Fitting a nanobody to a bacterial SH3b domain

The surface this nanobody covers is made of strands and neighbouring loops on an SH3b domain-containing protein from Alphaproteobacteria. It mixes acidic and basic side chains with a few hydrophobic ones. All structures and effects described here come from computer modelling, and none is measured.

Target sequence: MAAMALLVSVNLAAAAEGERCKVTDPTGTPLNVRAKPNGKITGTLANGTLVAIVESADDANGKPWVRVEAYTTKKPIGWVFREFVSCF

Starting nanobody: QVQLVESGGGLVQAGGSLRLSCAASGFTFSKHDMRWYRQAPGKEREWVAAISSSGGDTYYADSVKGRFTISRDNAKNTVYLQMNSLKPEDTAVYYCNVVLARGGDYIVSYWGQGTQVTVSA

A model of the two together, with the target as the first chain:
């Protein structure tokens, strides 16, 4: 009885910047989602939700925001503070 | 320079069909997901559909599922939207979209000029 194991090299491609991220609010509370940078609240995201960044912009006070979509479904979500999104 | 050019819009009766095209240049098309959005007068831009870089995965807004089909031809750098069973509420300017990283964590959405679709009752 002999098993021949074939080693296959796996080439890991570098992930595109902003493509794989998650919500990381250190308070643990749901993150507000906005229609525009610092705009009307349209919903929330649970901590740990997987997202992709599709646009970056600053609000009028210079705070950085990102527009995100669901990582797995590509469904649009909205604008959140950049500082509460961690990409890996 | 990134360029997206939509075409194929027009006037059509309710229940009819149209096929939109978006010709892309200035980036490696086959490595990027593509999206269709639409915007009706006085309304916010609304997502319609998305397709993965390979064309293997497709995604649709609930309002268009079963009626619209997104596809792509990576040899022609073109993404398509086949629209069937059109309704007056589908009336909008249709835009294609690509998302590119421009260094660091700076992400830019690029849009075409759009193509008008008008569905008469």
């Amino acid at each position: 009885m002999a098993a021949m194991a074939l080693l296959v090299s796996v080439n890991l491609a570098a992930a595109a910047e902003g493509e794989r991220c998650k919500v990381t609010d250190p308070t643990g509370t749901p993150l507000n989602v906005r229609a525009k940078p610092n705009g009307k609240i349209t919903g929330t995201l649970a901590n740990g939700t997987l997202v992709a960044i599709v646009e970056s912009a600053d609000d009028a006070n210079g705070k950085p925001w990102v527009r995100v979509e669901a990582y797995t479904t590509k469904k649009p979500i909205g604008w959140v503070f950049r500082e509460f999104v961690s990409c890996f | 320079q990134v360029q997206l050019v939509e075409s194929g819009g027009g006037l059509v009766q309710a229940g009819g069909s149209l096929r939109l095209s978006c010709a892309a240049s200035g980036f490696t098309f086959s490595k990027h997901d593509m999206r269709w959005y639409r915007q009706a007068p006085g309304k916010e831009r609304e997502w319609v559909a998305a397709i993965s870089s390979s064309g293997g995965d497709t995604y649709y807004a609930d309002s268009v599922k079963g009626r619209f089909t997104i596809s792509r031809d990576n040899a022609k750098n073109t993404v398509y939207l086949q629209m069937n069973s059109l309704k007056p509420e589908d009336t909008a300017v249709y835009y294609c979209n690509v998302v590119l990283a421009r260094g660091g964590d700076y992400i830019v959405s690029y849009w075409g000029q759009g193509t008008q679709v008008t569905v008469s009752a």

Residues are numbered sequentially along each chain, without an antibody numbering scheme. Each trial makes one or more swaps in the parent sequence, meaning the best binder so far, and is compared with that parent.

Trial 1. Problem: Binder Ser109, in the CDR3 loop, hydrogen-bonds to the target's Val54 backbone and Arg67, and rests against Glu55. What does Ser109Trp do? Solution: Predicted binding is much weaker, and the parent stays. The model cannot place the variant with confidence. A bulky indole probably lacks room so near the target strand, and it cannot copy the hydroxyl's bonds.

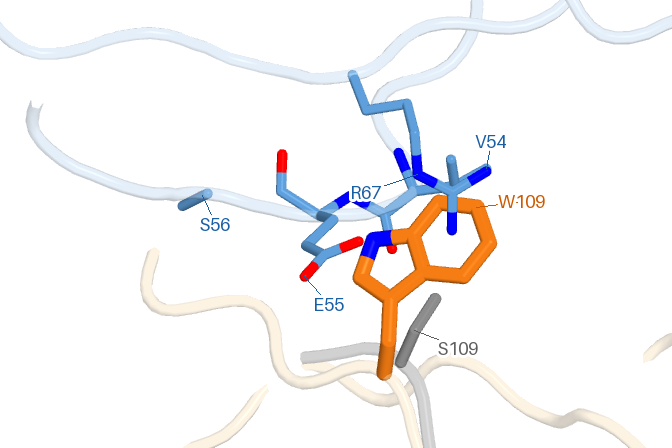
Ser109Trp overlaid on the parent pose near target Val54, Glu55 and Arg67, with the old side chain gray, the new one orange and target residues blue. The close-ups each come from a single predicted structure, whose polar contacts are dashed; the text counts only contacts that most of the models share.

Trial 2. Problem: Binder Asp33, in CDR1, forms a salt bridge with target Lys74. Ile107, in CDR3, touches target Glu17, Ile53, Val54 and Glu55, and its backbone hydrogen-bonds to Ser56. How does Asp33Trp/Ile107Tyr fare? Solution: Predicted binding is stronger, and both swaps are carried forward. Trp33 gives up the salt bridge but lies against Lys74 and Glu19, hydrogen-bonding to the latter. Tyr107 trades Val54 for Gly18 and keeps the Ser56 bonds. Broad rings may suit the carbon-rich stems of these charged target residues, though neither swap can be credited alone.

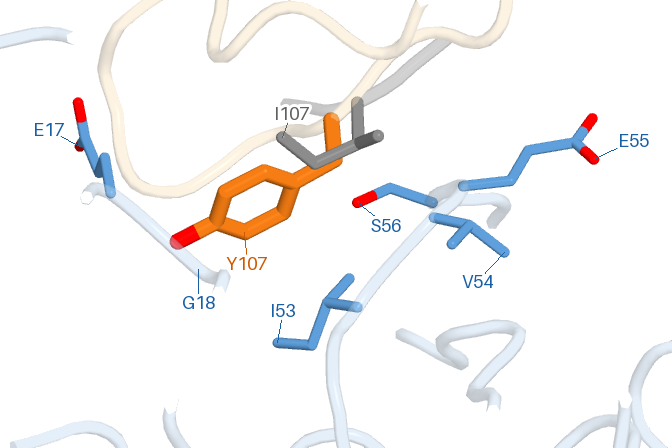
Ile107Tyr beside target Glu17, Gly18 and Ile53 through Ser56.

Trial 3. Problem: Binder Tyr106, in CDR3, leans on target Ser56 and hydrogen-bonds to its backbone. What follows from Tyr106His? Solution: The swap weakens predicted binding and is dropped. His106 only grazes Ser56, so the smaller ring probably covers too little of the strand. Elsewhere, binder Ser109 regains its bond to target Arg67, while binder Tyr59 loses contact with target Lys74 and binder Asp62 loses a salt bridge to target Lys75.

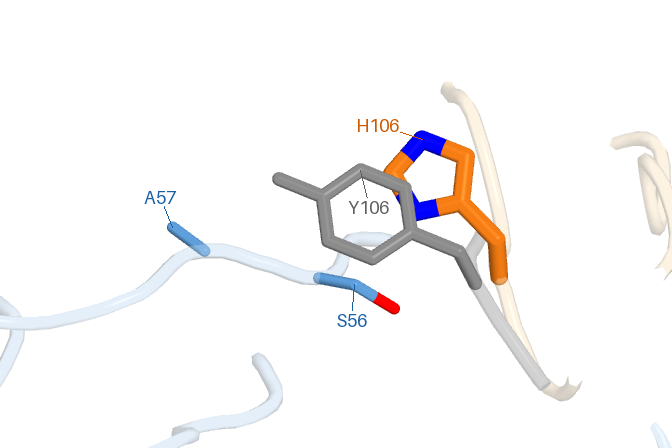
Tyr106His beside target Ser56 and Ala57.

Trial 4. Problem: Binder Val99, in CDR3, sits against target Val54. What is the effect of Val99Ala? Solution: Predicted binding becomes stronger, and Ala99 joins the parent sequence. Alanine still reaches Val54, and its smaller size may let the loop settle more comfortably. Binder Arg35 is also no longer close to the like charge of target Lys74. The shifts at binder Ser109, Tyr59 and Asp62 seen in trial 3 recur, so they cannot by themselves explain either result.

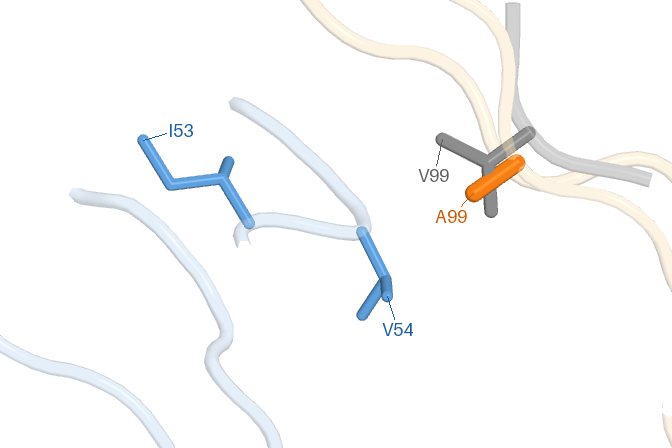
Val99Ala beside target Ile53 and Val54.

Trial 5. Problem: Binder Tyr59, in CDR2, covers target Thr72 and Thr73, while Ala99 meets target Val54. What comes of Tyr59Asp/Ala99Pro? Solution: The pair gives far weaker predicted binding and is discarded. Asp59 touches only Thr73, and Pro99 still meets Val54. These modest contact changes do not explain so large a drop. Proline may distort the base of CDR3, or the new charge may be poorly accommodated.

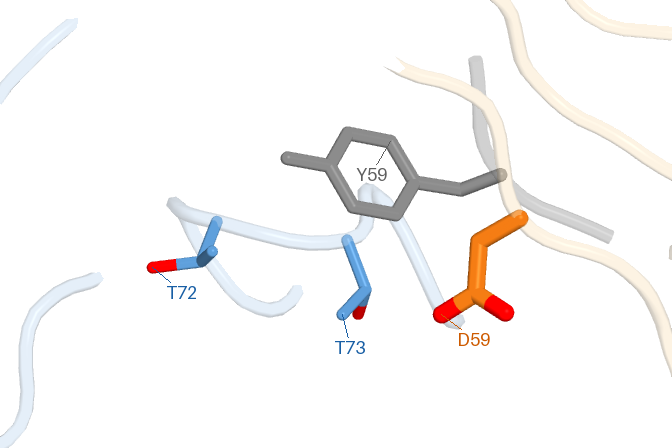
Tyr59Asp beside target Thr72 and Thr73.

Trial 6. Problem: Binder Tyr107 spans target Glu17, Gly18, Ile53 and Glu55, with its backbone bonded to Ser56. How does Tyr107Trp compare? Solution: Predicted binding is about the same, so tyrosine stays. Trp107 keeps those contacts and adds one with Val54 and a hydrogen bond to the Glu17 backbone. The site appears to accept either ring, and additional contacts need not bring a gain.

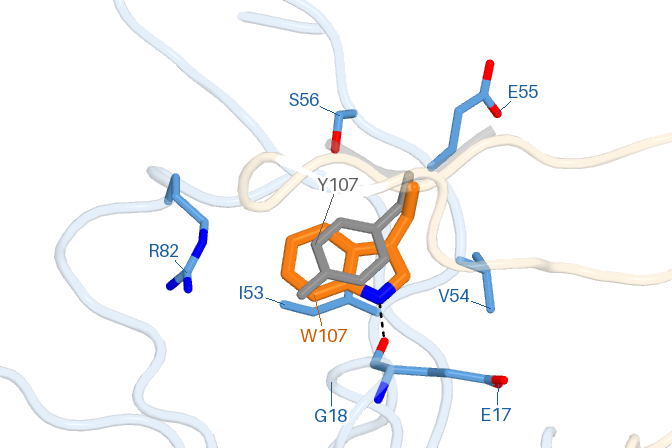
Tyr107Trp among target Glu17, Gly18, Ile53 through Ser56, and Arg82.

Trial 7. Problem: Binder Tyr106 still meets target Ser56 through packing and a hydrogen bond to its backbone. What happens with Tyr106Trp? Solution: Stronger binding is predicted, and Trp106 is carried forward. The hydrogen bond goes, but the indole lies along target Ser56, Ala57 and Asp58. Histidine, tyrosine and tryptophan fall in order of size here, which suggests that covering the strand matters more than that bond.

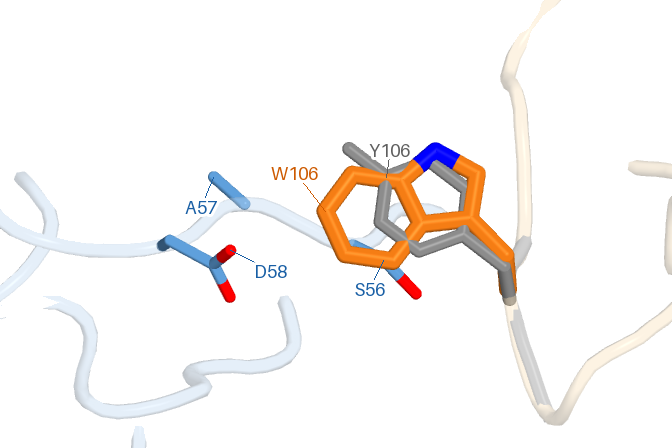
Tyr106Trp beside target Ser56, Ala57 and Asp58.

Trial 8. Problem: Binder Ser109 now pairs backbone to backbone with target Val54, and also hydrogen-bonds through its side chain to that backbone and to Arg67. What does Ser109Thr change? Solution: Predicted binding is essentially unchanged, and serine remains. Thr109 makes the same bonds, presumably because its hydroxyl sits the same distance from the main chain and its extra methyl group finds room.

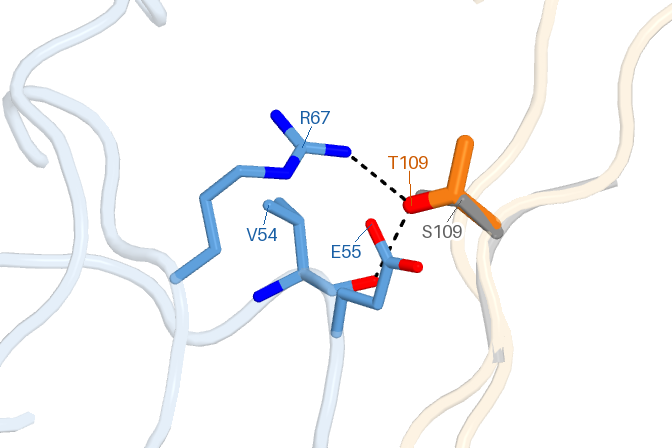
Ser109Thr beside target Val54, Glu55 and Arg67.

Trial 9. Problem: Given the same hydrogen bonds from binder Ser109 to target Val54 and Arg67, how does Ser109Val do? Solution: Much weaker binding is predicted, and the parent is kept. Val109 touches Val54 but makes none of the bonds, and binder Tyr107 loses contact with target Glu17. Valine has nearly the shape of threonine, with a methyl in place of the hydroxyl, so the comparison points to the hydroxyl as the feature that matters.

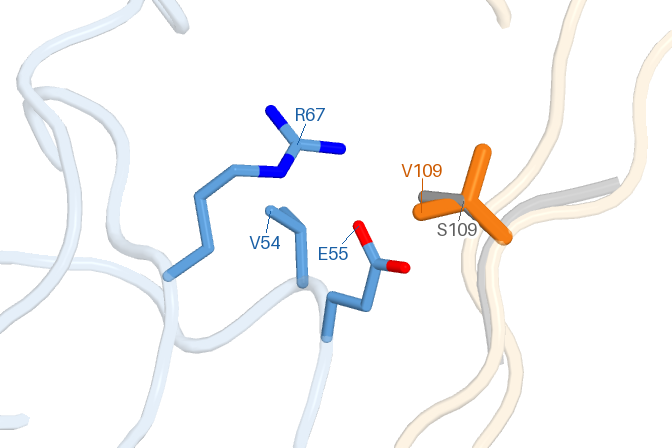
Ser109Val near target Val54, Glu55 and Arg67, with the old binder overlaid on the new pose.

Trial 10. Problem: The ring of binder Tyr59 rests on target Thr72 and Thr73. Where does Tyr59Asn lead? Solution: Predicted binding holds about level, and the parent keeps tyrosine. Asn59 loses Thr72 but touches Thr73 and hydrogen-bonds to its backbone, perhaps offsetting the lost packing. A ring is evidently not required here, so its removal alone is unlikely to explain trial 5.

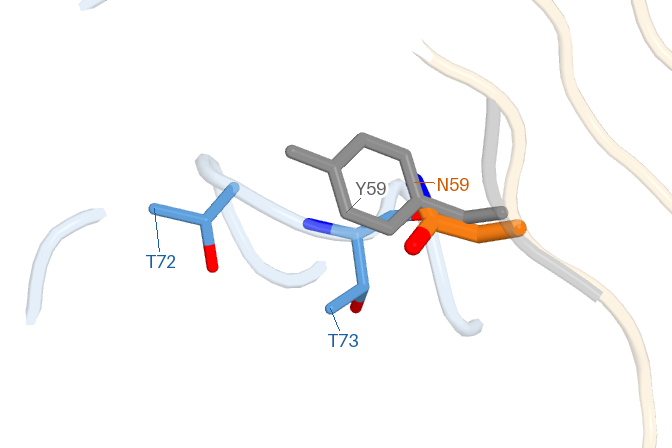
Tyr59Asn beside target Thr72 and Thr73.

Trial 11. Problem: Binder Ala99 touches target Val54, and Tyr107 lies between the target's Glu17 loop and Ile53 strand. What results from Ala99Leu/Tyr107Met? Solution: Predicted binding is far weaker, and neither swap is kept. No reliable arrangement of the complex emerges. Leucine may crowd a spot where alanine outdoes valine, and flexible methionine may fill the ring's place poorly, but their effects cannot be separated.

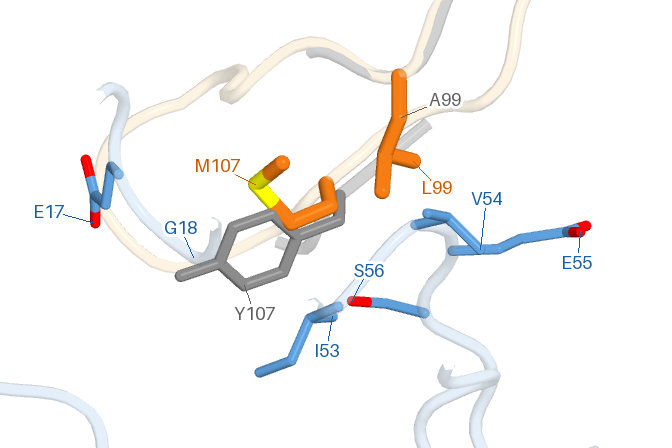
Ala99Leu/Tyr107Met overlaid on the parent pose near target Glu17, Gly18 and Ile53 through Ser56.

Trial 12. Problem: Binder Arg35, in CDR1, lies against target Glu69 and forms a salt bridge with it. Val108, in CDR3, just brushes target Val54. How does Arg35Asn/Val108Thr turn out? Solution: The parent stays, as predicted binding is much weaker. The variant's placement is too uncertain to read contacts from. Short, neutral asparagine cannot replace the salt bridge, a plausible cause, although a more polar residue at 108 could also unsettle CDR3.

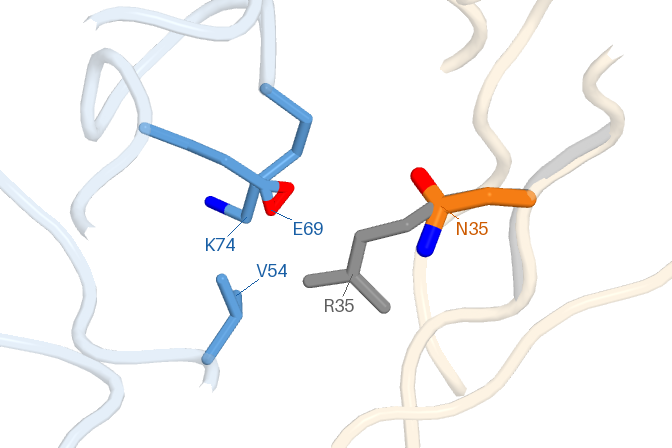
Arg35Asn overlaid on the parent pose near target Val54, Glu69 and Lys74.

Trial 13. Problem: Binder Tyr59 contacts target Thr72 and Thr73, and Tyr107 contacts target Glu17, Gly18, Ile53, Glu55 and Ser56. What does Tyr59Phe/Tyr107Gly bring? Solution: It makes predicted binding far weaker and is set aside. The model finds no dependable docking. Glycine is the likelier cause, since it removes a whole side chain and loosens the backbone, whereas position 59 tolerates even asparagine. Neither swap is tested alone, however.

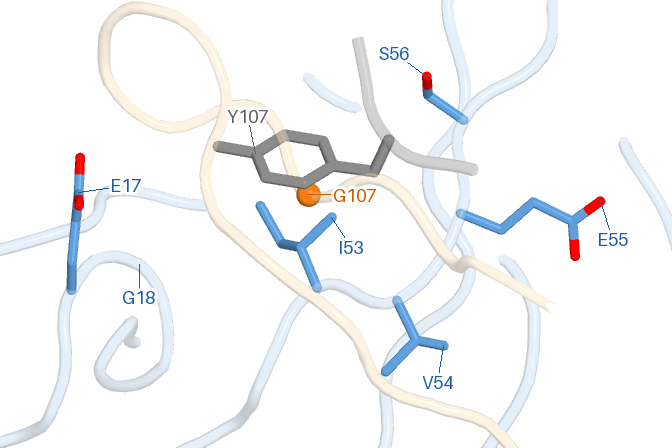
Tyr107Gly beside target Glu17, Gly18 and Ile53 through Ser56.

Trial 14. Problem: Binder Ser109 links target Val54 and Arg67 through hydrogen bonds. What about Ser109Leu? Solution: Predicted binding is again much weaker, and serine stays. Leu109 touches only target Glu55, with the bonds to Val54 and Arg67 gone. Binder Tyr59 gains a hydrogen bond to the target's Thr72 backbone, which does not compensate. As with valine, a hydrocarbon seems unable to satisfy this polar spot.

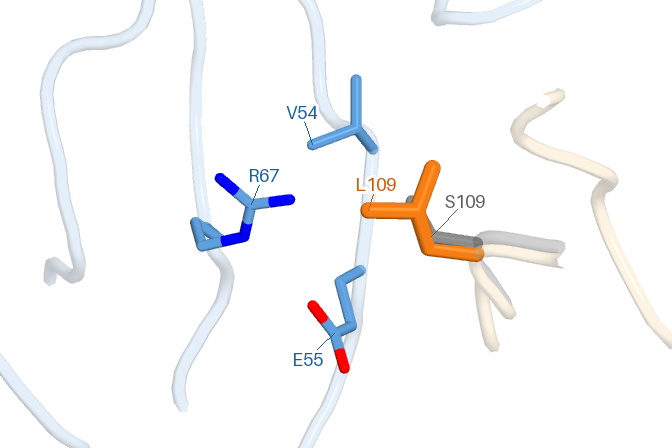
Ser109Leu beside target Val54, Glu55 and Arg67.

Trial 15. Problem: Binder Ser109 bonds to the target's Val54 backbone and positively charged Arg67. How does the acidic swap Ser109Glu perform? Solution: Weaker binding is predicted, so the parent stands. The nanobody docks differently, with Glu109 forming a salt bridge to target Lys63 instead of pairing with Arg67. Glutamate is probably too long for the original spot, and it cannot donate a hydrogen bond as a hydroxyl does.

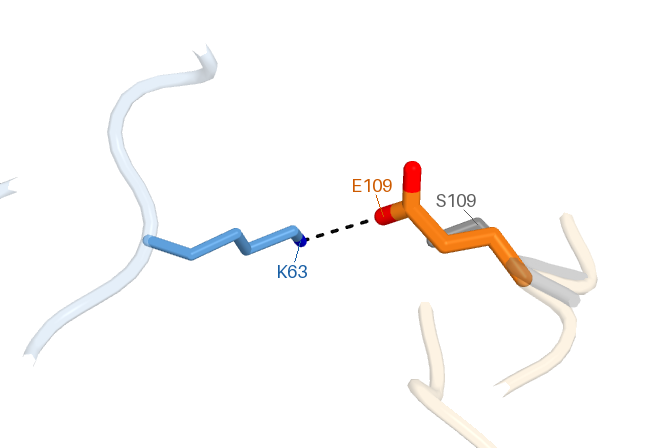
Ser109Glu near target Lys63, with the old binder overlaid on the new pose.

Trial 16. Problem: Binder Tyr107 packs against target Glu17, Gly18, Ile53 and Glu55 and bonds to Ser56, while Val108 has only glancing contact with target Val54. What is the outcome of Tyr107Asn/Val108Leu? Solution: Predicted binding is far weaker, and both swaps are dropped. The modelled complex is too uncertain to interpret. Small, polar asparagine probably covers less than isoleucine, tyrosine or tryptophan, though leucine may share the blame.

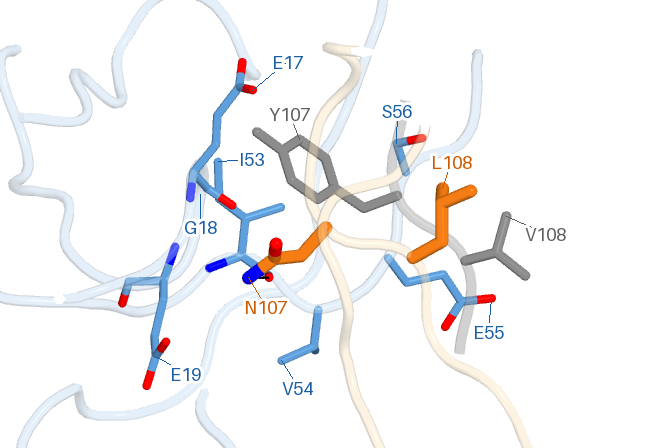
Tyr107Asn/Val108Leu beside target Glu17 through Glu19 and Ile53 through Ser56.

The best design overall comes from trial 7 and carries Asp33Trp/Val99Ala/Tyr106Trp/Ile107Tyr. Its predicted binding is much stronger than that of the starting nanobody, and its interface is modelled with confidence.

Final nanobody: QVQLVESGGGLVQAGGSLRLSCAASGFTFSKHWMRWYRQAPGKEREWVAAISSSGGDTYYADSVKGRFTISRDNAKNTVYLQMNSLKPEDTAVYYCNVALARGGDWYVSYWGQGTQVTVSA

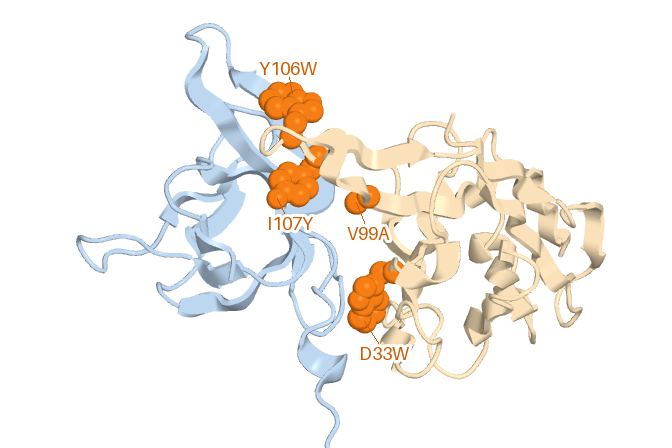
The whole final complex, with the target pale blue, the binder pale orange and side chains that differ from the start as orange spheres.

The predictions favor a CDR3 that lies along the target strand from Ile53 to Asp58, held by backbone hydrogen bonds from binder positions 107 and 109. Position 109 needs a small hydroxyl side chain, serine or threonine, to bond with target Val54 and Arg67. Position 106 does best with tryptophan, position 107 takes tyrosine or tryptophan, and position 99 prefers alanine to valine.

Around this core, the favored design sets Trp33 against target Glu19 and Lys74, and keeps salt bridges from binder Arg35 to target Glu69 and from binder Asp105 to target Arg82. Binder Tyr37, Trp47 and Ala50 together cover target Lys74 through Pro76. None of these binder residues is tested in isolation. Position 59 accepts tyrosine or asparagine.

The predictions argue against hydrophobic, bulky or acidic residues at 109 and histidine at 106. With less certainty, since these swaps come only in pairs, they also discourage proline or leucine at 99, glycine, asparagine or methionine at 107, and giving up Arg35.